Reshaping an antibody against excinuclease ABC subunit A

The surface this antibody covers is an exposed strand and the face of a neighbouring helix. The strand offers backbone groups for hydrogen bonding, and the helix mixes small hydrophobic side chains with long polar ones. The target is excinuclease ABC subunit A from Rheinheimera pacifica, possibly just one domain of it. Every structure and binding outcome here is computed, and none comes from experiment.

The target sequence: MNKKIMLVALSAALICGTAEARNDVLNLPLDKIIGTDKANQALHNVPVYFAGQSHPAISSNWGEVTTSRKTNAFGKSDEEACQWVLLSALKVLQEAAQQRGYDAVVNIRSNYQNKEFTSATEFQCGAGAIMAGVALKGDLVKF

The starting Fv: VH: EVQLQQSGPVLVKPGASVKISCKASGYNITKEDMHWVRQSNGKSLEWIGRIITRYEVMSYKHNFKDKASLTVDKSSSTAYMELHSLTSEDSAVYYCARGDFDYWGQGTTLTVSS VL: QAVVTQESALTTSPGETVTLTCRSSTGAITSSNDVNWVQEKPDHLFTGLIAGTTNRLPGVPARFSGSLIGDKAALTITGAQTEDEAIYFCALGIQGQWVFGGGTKLTVL

The two are predicted to dock like this:
């Protein structure tokens, strides 16, 4: 991989080699953030359910929505940056549900770089030195 | 007066990506959803997707989920649609349209040719 | 997946009342659906007429009205004018998505 070292020039990297900007795709546990005081303060009071999690019966489904959020990762661990951007993504899904008069967001899956990742216990995050990113999709529903 | 001004016509080769802009004036872009629609063969309209501009939350038609990416720059009052992995079947006129389909951009002609 | 069907063409005369219809392949269009009507004039000039099945958009002449008739949505032009010669599309809202009909070419002679 000699060309990774060399460059080419002119992406965010400088230097004698091409340093590609880091983007590690991580699978991170939901239970280290969802249900914590930090999450409860950051999120609206609109229930969110990842695919495979139990929820009440659905009476109405507005449809599937998606969002992609990024946050500044400078000075943060990958996990901390990823947790904040997850909360940012969940919050805007909650706001979309509220705007339509809906009760919850269900069937949430990661969709980072248009690659779906479905888990009841983990979310997917792209972590780099400067930015972290989370993409989610889910359904806006009434119970 | 509400206006939606789109970027100019584009000619690209198959496999390319293109980003079409839609600049909104005469209203606050965050107050209305923005839809994207294409018209092929000068006749049929296909809804591609919409962005809820205030929250940057998107919905896509099934066949466009991997083709289109919708974004908005609130500070410049501009919505964008990026189209990926273009083929000749993507040749069409592309429109942005405000939430009630009340106001439309002038259209952007995309030609995908080898 | 829904297919939305409209008359391909209709002809009317100035002063006449004409009704364009919009039908869904998946069942009756009801008050729980949203139907929007859009006018296309020459050189790809698109403007909205009706939103939410019945709501005339600001600036649209009062001769345009939207309704439900049986299991279809309808656009009625009461007292058609020569400038109403255009293509009219309906759009059906389904689960946060939209499906356009094929459009009706209205000729006013």
């Amino acid at each position: 991989m000699n060309k990774k070292i060399m460059l080419v020039a002119l992406s965010a990297a400088l230097i004698c080699g091409t340093a590609e900007a880091r983007n590690d795709v991580l699978n991170l546990p939901l239970d280290k953030i969802i249900g914590t005081d930090k999450a409860n303060q950051a999120l609206h009071n609109v229930p969110v359910y990842f695919a495979g999690q139990s929820h009440p019966a659905i009476s109405s489904n507005w449809g599937e929505v998606t969002t992609s959020r990024k946050t500044n990762a400078f000075g943060k661990s990958d996990e901390e940056a990823c947790q904040w951007v997850l909360l940012s993504a969940l919050k805007v899904l909650q706001e979309a549900a509220q705007q339509r008069g809906y009760d919850a967001v269900v069937n949430i899956r990661s969709n980072y770089q248009n690659k779906e990742f479905t888990s009841a216990t983990e979310f997917q995050c792209g972590a780099g030195a400067i930015m972290a990113g989370v993409a989610l999709k889910g359904d806006l529903v009434k119970f | 007066e509400v206006q939606l001004q789109q970027s100019g016509p584009v000619l690209v080769k198959p496999g390319a990506s293109v980003k079409i802009s839609c600049k909104a004036s005469g209203y606050n872009i965050t107050k209305e959803d923005m839809h994207w629609v294409r018209q092929s063969n000068g006749k049929s309209l296909e809804w591609i997707g919409r962005i809820i501009t205030r929250y940057e939350v998107m919905s896509y038609k099934h066949n466009f989920k991997d083709k289109a990416s919708l974004t908005v720059d609130k500070s410049s009052s501009t919505a964008y649609m990026e189209l990926h992995s273009l083929t000749s079947e993507d040749s069409a006129v592309y429109y942005c349209a405000r939430g009630d389909f009340d106001y439309w951009g002038q259209g952007t002609t995309l030609t995908v040719s080898s | 997946q829904a297919v939305v069907t409209q008359e391909s063409a209709l002809t009317t005369s100035p002063g006449e009342t004409v009704t364009l219809t919009c039908r869904s392949s998946t069942g009756a269009i009801t008050s729980s659906n949203d139907v929007n009507w859009v006018q296309e004039k020459p050189d790809h000039l698109f403007t909205g007429l009706i939103a939410g099945t019945t709501n005339r958009l600001p600036g649209v002449p009062a001769r345009f009205s939207g309704s439900l008739i049986g299991d279809k949505a309808a656009l009625t032009i009461t007292g058609a004018q020569t400038e109403d010669e255009a293509i009219y599309f309906c759009a059906l809202g389904i689960q946060g998505q939209w499906v356009f009909g094929g459009g009706t070419k209205l000729t006013v002679l």

Binder residues carry HC for the heavy chain or LC for the light chain, and untagged residues are the target's. Numbering runs sequentially along each chain. The baseline is the best design so far, initially the starting Fv.

We begin with HC Y55E. HC Tyr55, in CDR-H2, lies against Glu95 and Gln99 on the target helix. Is the variant likely to gain or lose affinity? It is predicted to lose a great deal, and the baseline stays. No reliable binding arrangement emerges. Glutamate gives up the ring's broad surface and brings negative charge near Glu95, and either could hurt.

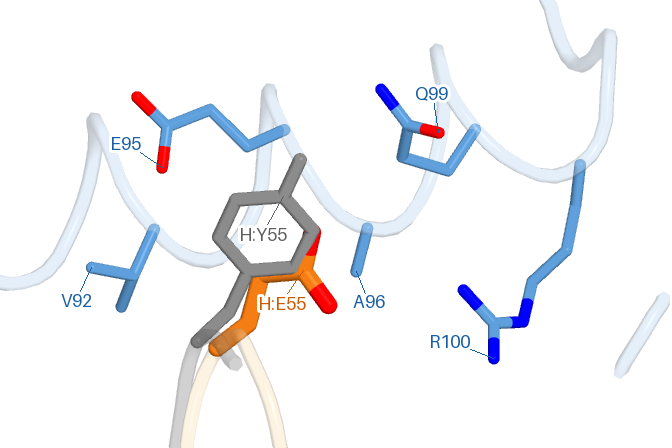
HC Y55E near the target's Glu95, Gln99 and Arg100, with the old side chain gray, the new one orange and target residues blue. In every panel, a dashed line is a polar contact in that particular model; the text goes by what most predictions agree on, which may be fewer bonds.

Round two is HC D33E + LC G96Y. HC Asp33, in CDR-H1, forms a salt bridge with Arg100, while LC Gly96, in CDR-L3, hydrogen-bonds backbone to backbone with Trp62. How does the pair change affinity? It probably lowers it sharply, so we drop it. The antibody cannot be placed with confidence. A longer acid might misalign the bridge, or a ring might crowd the strand, and this round cannot separate the two.

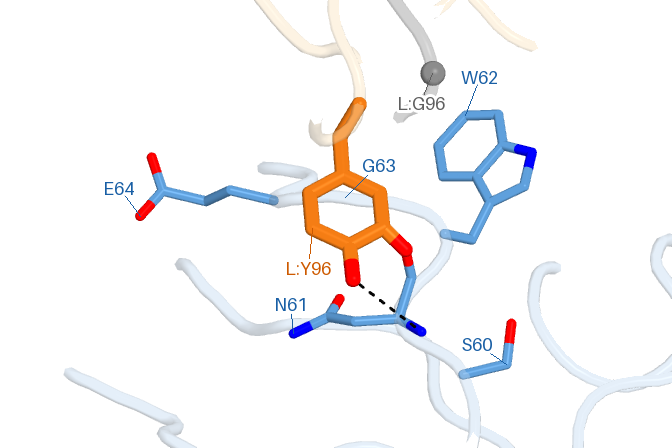
LC G96Y beside the target's Asn61, Trp62 and Gly63.

Now take LC Q95R. LC Gln95, in CDR-L3, only grazes Asn61, Trp62 and Gly63. Does the binder become less sticky? No, it is predicted to become stickier, and this is our new baseline. The arginine brushes the same residues plus Glu64, while HC Met58 stops packing against Thr66. A positive charge near an acid may help, but such light contacts do not establish the reason.

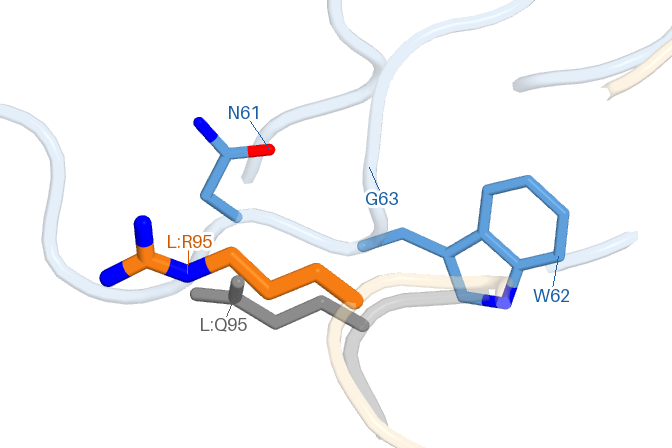
LC Q95R with the target's Asn61, Trp62 and Gly63.

HC D33G + HC Y55E replaces both the salt-bridge partner of Arg100 and the ring resting on Glu95 and Gln99. Gain, loss, or wash? A large predicted loss, and the baseline holds. No dependable complex is modelled. HC Y55E was already damaging alone, so we learn little about the glycine.

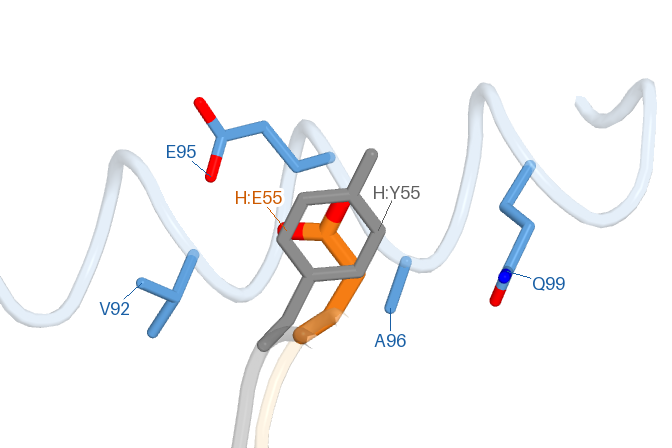
HC Y55E laid onto the earlier design's pose, near the target's Glu95 and Gln99.

In round five, LC R95Y exchanges the arginine that skims Asn61 through Glu64 for an aromatic ring. Does it bring stronger binding than the baseline? No, predicted binding weakens, and we keep arginine. Tyrosine grazes Asn61, Trp62 and Gly63 but no longer Glu64, and HC Met58 packs on Thr66 again. This position seems to value charge or reach over bulk.

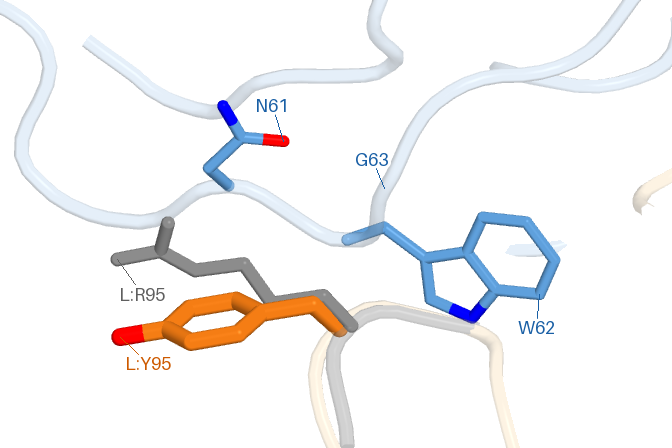
LC R95Y with the target's Asn61, Trp62 and Gly63.

HC E32K + HC R54E reverses a charge in each of CDR-H1 and CDR-H2. Neither old residue makes steady contact with the target. Does this compromise recognition? No, predicted recognition improves, and both mutations enter the baseline. HC Lys32 still has no steady partner, and HC Glu54 just reaches Gln99. HC Glu56 recovers a salt bridge to Arg69 that the starting design also had. The altered charges may steady the loops, but neither mutation can take the credit alone.

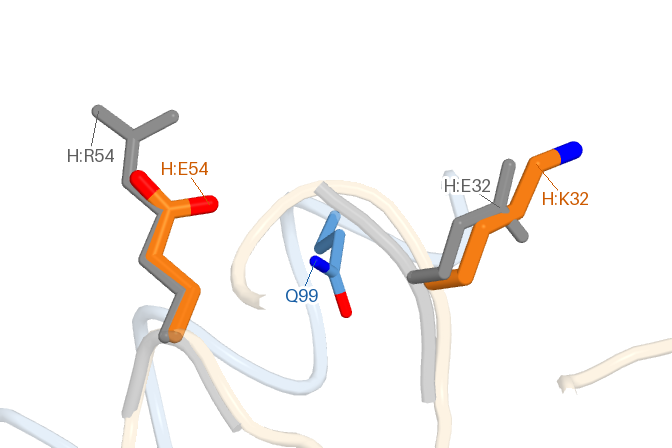
HC R54E and HC E32K, with the target's Gln99.

Next comes HC D33E + HC S59N. HC Asp33 pairs with Arg100, and HC Ser59, in CDR-H2, hydrogen-bonds to the backbone of Glu64. Should we expect affinity to rise or fall? It is predicted to fall, and the baseline stands. Both interactions survive, and HC Asn59 adds packing on Trp62, but HC Ile52 loses its contact with Arg100. The larger side chains may disturb the fit around that arginine. Since HC Glu33 can keep the bridge, suspicion for round two shifts toward LC G96Y.

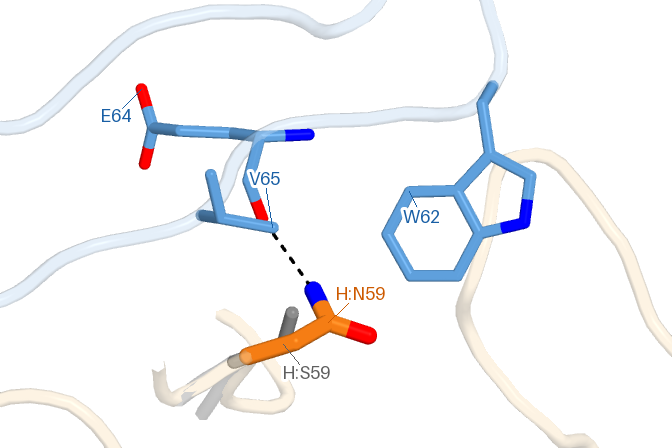
HC S59N beside the target's Trp62, Glu64 and Val65.

Round eight is HC R50H. HC Arg50, in CDR-H2, packs against Trp62 and sits close to the like charge of Arg100. What does histidine do to affinity? It probably lowers it greatly, so arginine stays. Histidine still touches Trp62 and the charge conflict disappears, so the contacts do not explain the loss. Perhaps arginine supplies a cation–π attraction to the indole that a mostly neutral histidine cannot match.

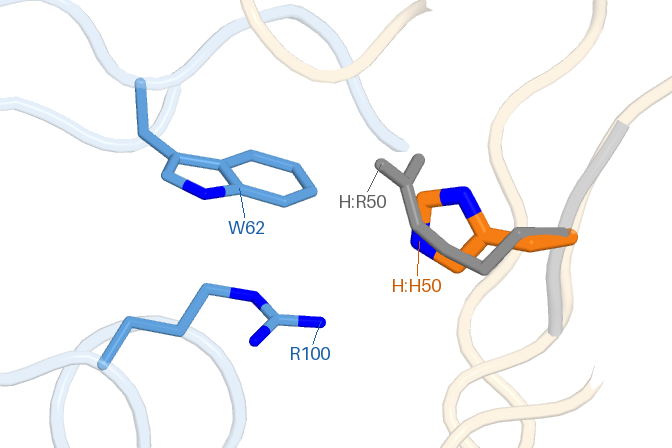
HC R50H with the target's Trp62 and Arg100.

HC D33Q + HC Y55K puts an amide in place of the acid facing Arg100, and a lysine in place of the ring on Glu95 and Gln99. Is the binder less sticky? Yes, far less in the prediction, and we discard the pair. No trustworthy complex forms. Lysine might complement Glu95, but any such benefit evidently does not offset giving up the ring and the bridging charge together.

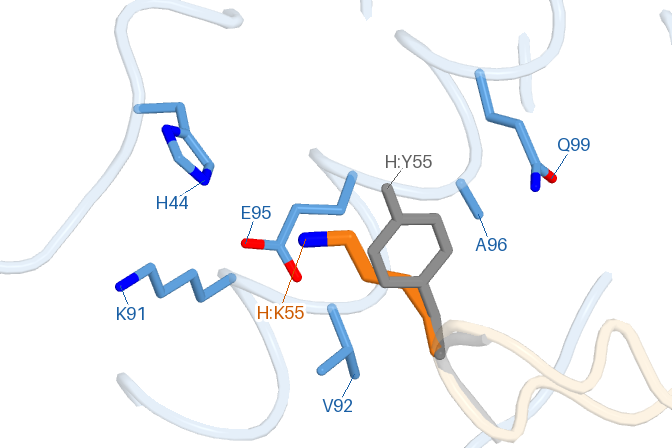
HC Y55K laid onto the earlier design's pose, near the target's Lys91, Glu95 and Gln99.

HC I52W enlarges the CDR-H2 residue that rests on Arg100. Is that a gain, a loss, or a wash? The prediction is a heavy loss, leaving the baseline unchanged. Tryptophan touches Trp62, Val65, Ala96, Arg100 and Leu140, and HC Met58 regains Thr66 packing, but HC Ser59 loses its hydrogen bond to Glu64. The ring may wedge the loop out of position, so more contact need not mean a better fit.

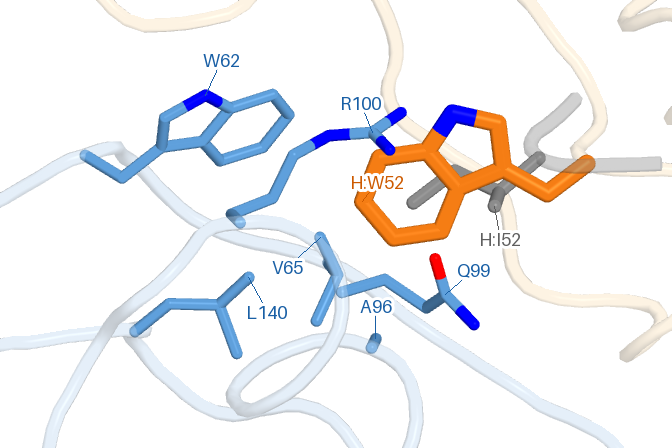
HC I52W among the target's Trp62, Val65, Ala96, Arg100 and Leu140.

Consider HC V57F. HC Val57, in CDR-H2, nestles between strand and helix against Val65, Val92, Leu93 and Ala96. Does phenylalanine give stronger binding? No, predicted binding is much weaker, and valine remains. The variant has no convincing placement. The patch is hydrophobic, but probably too shallow for a ring.

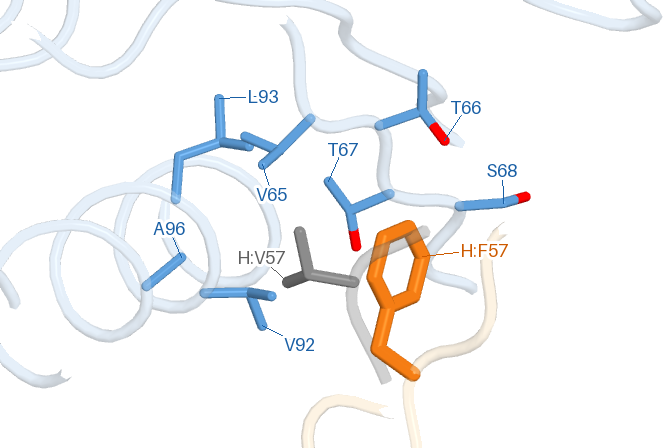
HC V57F with the target's Val65, Val92, Leu93 and Ala96.

HC I52D turns the isoleucine lying on Arg100 into an acid. Does recognition suffer? Yes, it is predicted to suffer badly, and we keep isoleucine. Aspartate merely grazes Gln99 and Arg100 and forms no salt bridge, although HC Met58 packs on Thr66 again. The position apparently needs nonpolar packing, and a charge near HC Asp33 may be costly to bury.

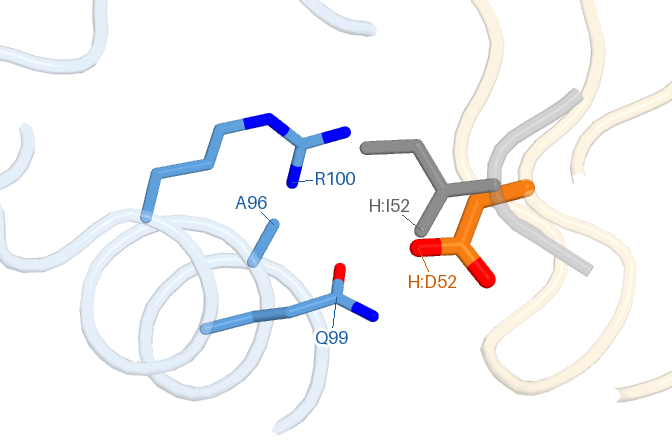
HC I52D near the target's Ala96, Gln99 and Arg100.

Round thirteen is HC E54V + LC G96L. HC Glu54 lightly touches Gln99, and LC Gly96 bonds to the Trp62 backbone. Is affinity likely to be gained or lost? Lost, by a wide predicted margin, so the baseline continues. The complex cannot be modelled confidently. Leucine may obstruct the close backbone approach that glycine allows, though the loss of HC Glu54 could contribute.

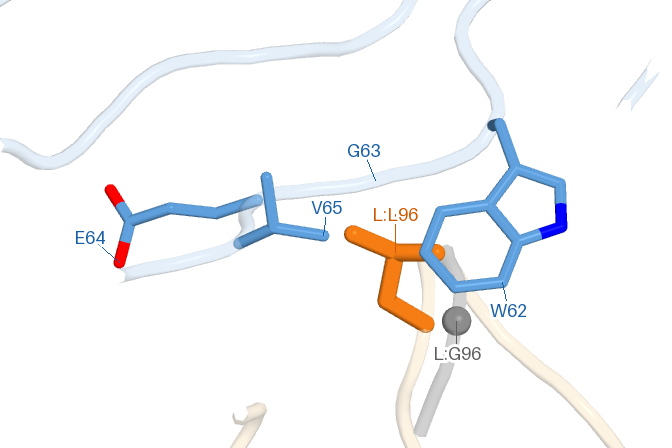
LC G96L laid onto the earlier design's pose, beside the target's Trp62, Gly63 and Glu64.

HC V57A + LC G96I shrinks the valine on Val65, Val92, Leu93 and Ala96, and adds a branched side chain at the glycine facing Trp62. How does affinity respond? It probably drops steeply, and neither mutation is kept. No credible pose results. Alanine could underfill the hydrophobic patch, isoleucine could crowd the strand, or both.

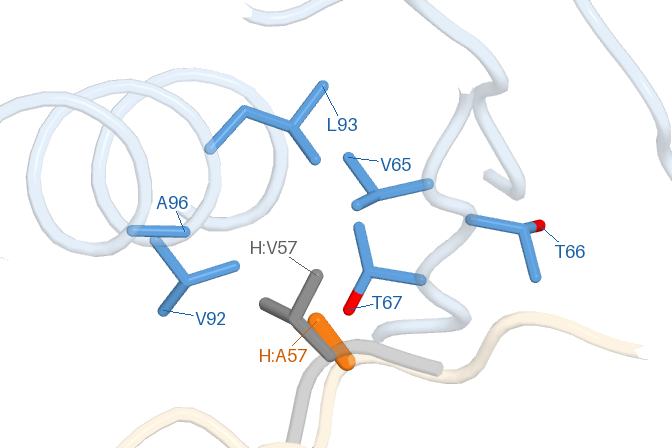
HC V57A laid onto the earlier design's pose, with the target's Val65, Val92, Leu93 and Ala96.

Now HC N28T + LC R95Q. HC Asn28, in CDR-H1, has no steady target contact. In the current baseline, LC Arg95 packs on Asn61 and forms a salt bridge with Asp139. Does the binder become less sticky? Yes, it is predicted to, and the baseline stays. HC Thr28 also lacks a steady contact, while LC Gln95 only brushes Asn61 through Glu64. The lost salt bridge is the likelier cause, consistent with arginine's advantage in rounds three and five.

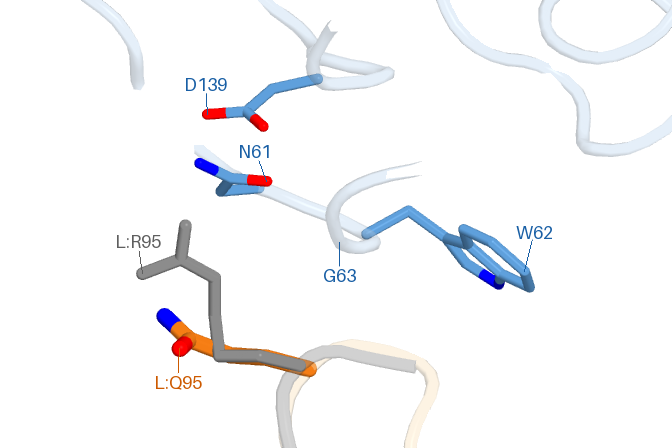
LC R95Q with the target's Asn61, Trp62, Gly63 and Asp139.

HC I52M + LC G93E changes the isoleucine on Arg100 and a CDR-L3 glycine without steady target contact. Gain, loss, or wash? A predicted wash, so we retain the baseline. Methionine packs on Trp62 and Arg100, and LC Glu93 grazes Trp62. HC Met58 regains Thr66 packing and LC Arg95 hydrogen-bonds to Asn61, but HC Ser59 loses its bond to Glu64. These shifts may cancel, with flexible, nonpolar methionine fitting where tryptophan and aspartate do not.

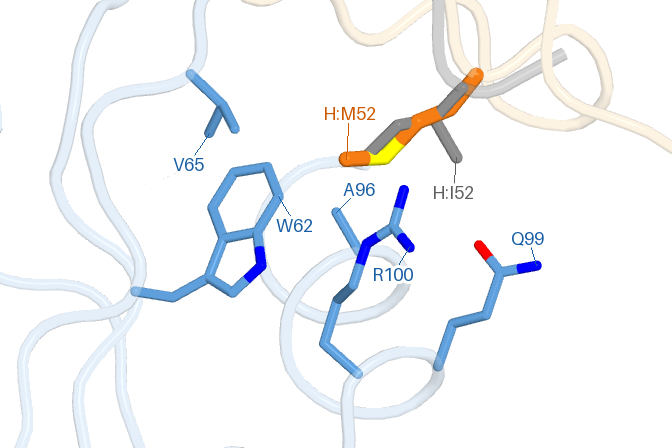
HC I52M among the target's Trp62, Val65, Ala96 and Arg100.

The best design overall is the one from round six, carrying HC E32K + HC R54E + LC Q95R. It has a confidently modelled interface and is predicted to bind far better than the start.

The final Fv: VH: EVQLQQSGPVLVKPGASVKISCKASGYNITKKDMHWVRQSNGKSLEWIGRIITEYEVMSYKHNFKDKASLTVDKSSSTAYMELHSLTSEDSAVYYCARGDFDYWGQGTTLTVSS VL: QAVVTQESALTTSPGETVTLTCRSSTGAITSSNDVNWVQEKPDHLFTGLIAGTTNRLPGVPARFSGSLIGDKAALTITGAQTEDEAIYFCALGIRGQWVFGGGTKLTVL

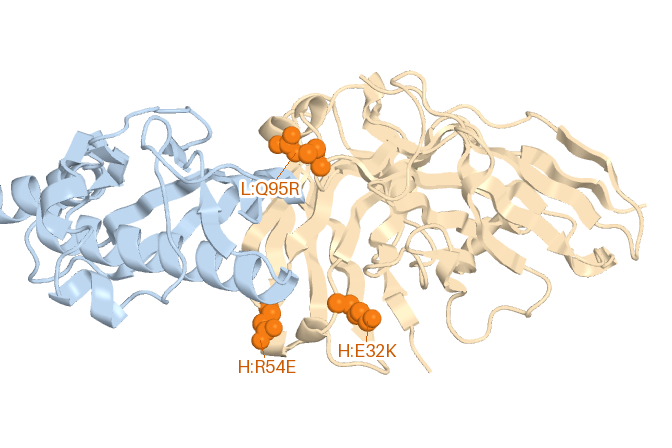
The whole final complex, with the target pale blue, the binder pale orange and side chains that differ from the start as orange spheres.

What, then, does this target want? The predictions favor a closely fitted CDR-H2: valine at HC 57 between strand and helix, tyrosine at HC 55 on Glu95 and Gln99, arginine at HC 50 on Trp62, and a medium-sized hydrophobic residue at HC 52 on Arg100. Along the strand, the favored design uses the backbones of HC Glu56 and HC Met58 to bond to Thr67 and Thr66, with HC Ser59 bonding to Glu64 and HC Tyr60 packing on Thr66. Its salt bridges join HC Asp33 to Arg100, HC Glu56 to Arg69 and LC Arg95 to Asp139, and HC Lys32 and HC Glu54 are favored as a pair.

The predictions argue against a large ring at HC 52 or HC 57, an acid at HC 52 or HC 55, histidine at HC 50, and a neutral residue at LC 95. They also favor keeping HC Asp33 and LC Gly96, although neither is ever changed alone. The modelled gains come from adjusting charge around the edge while leaving the packed centre intact.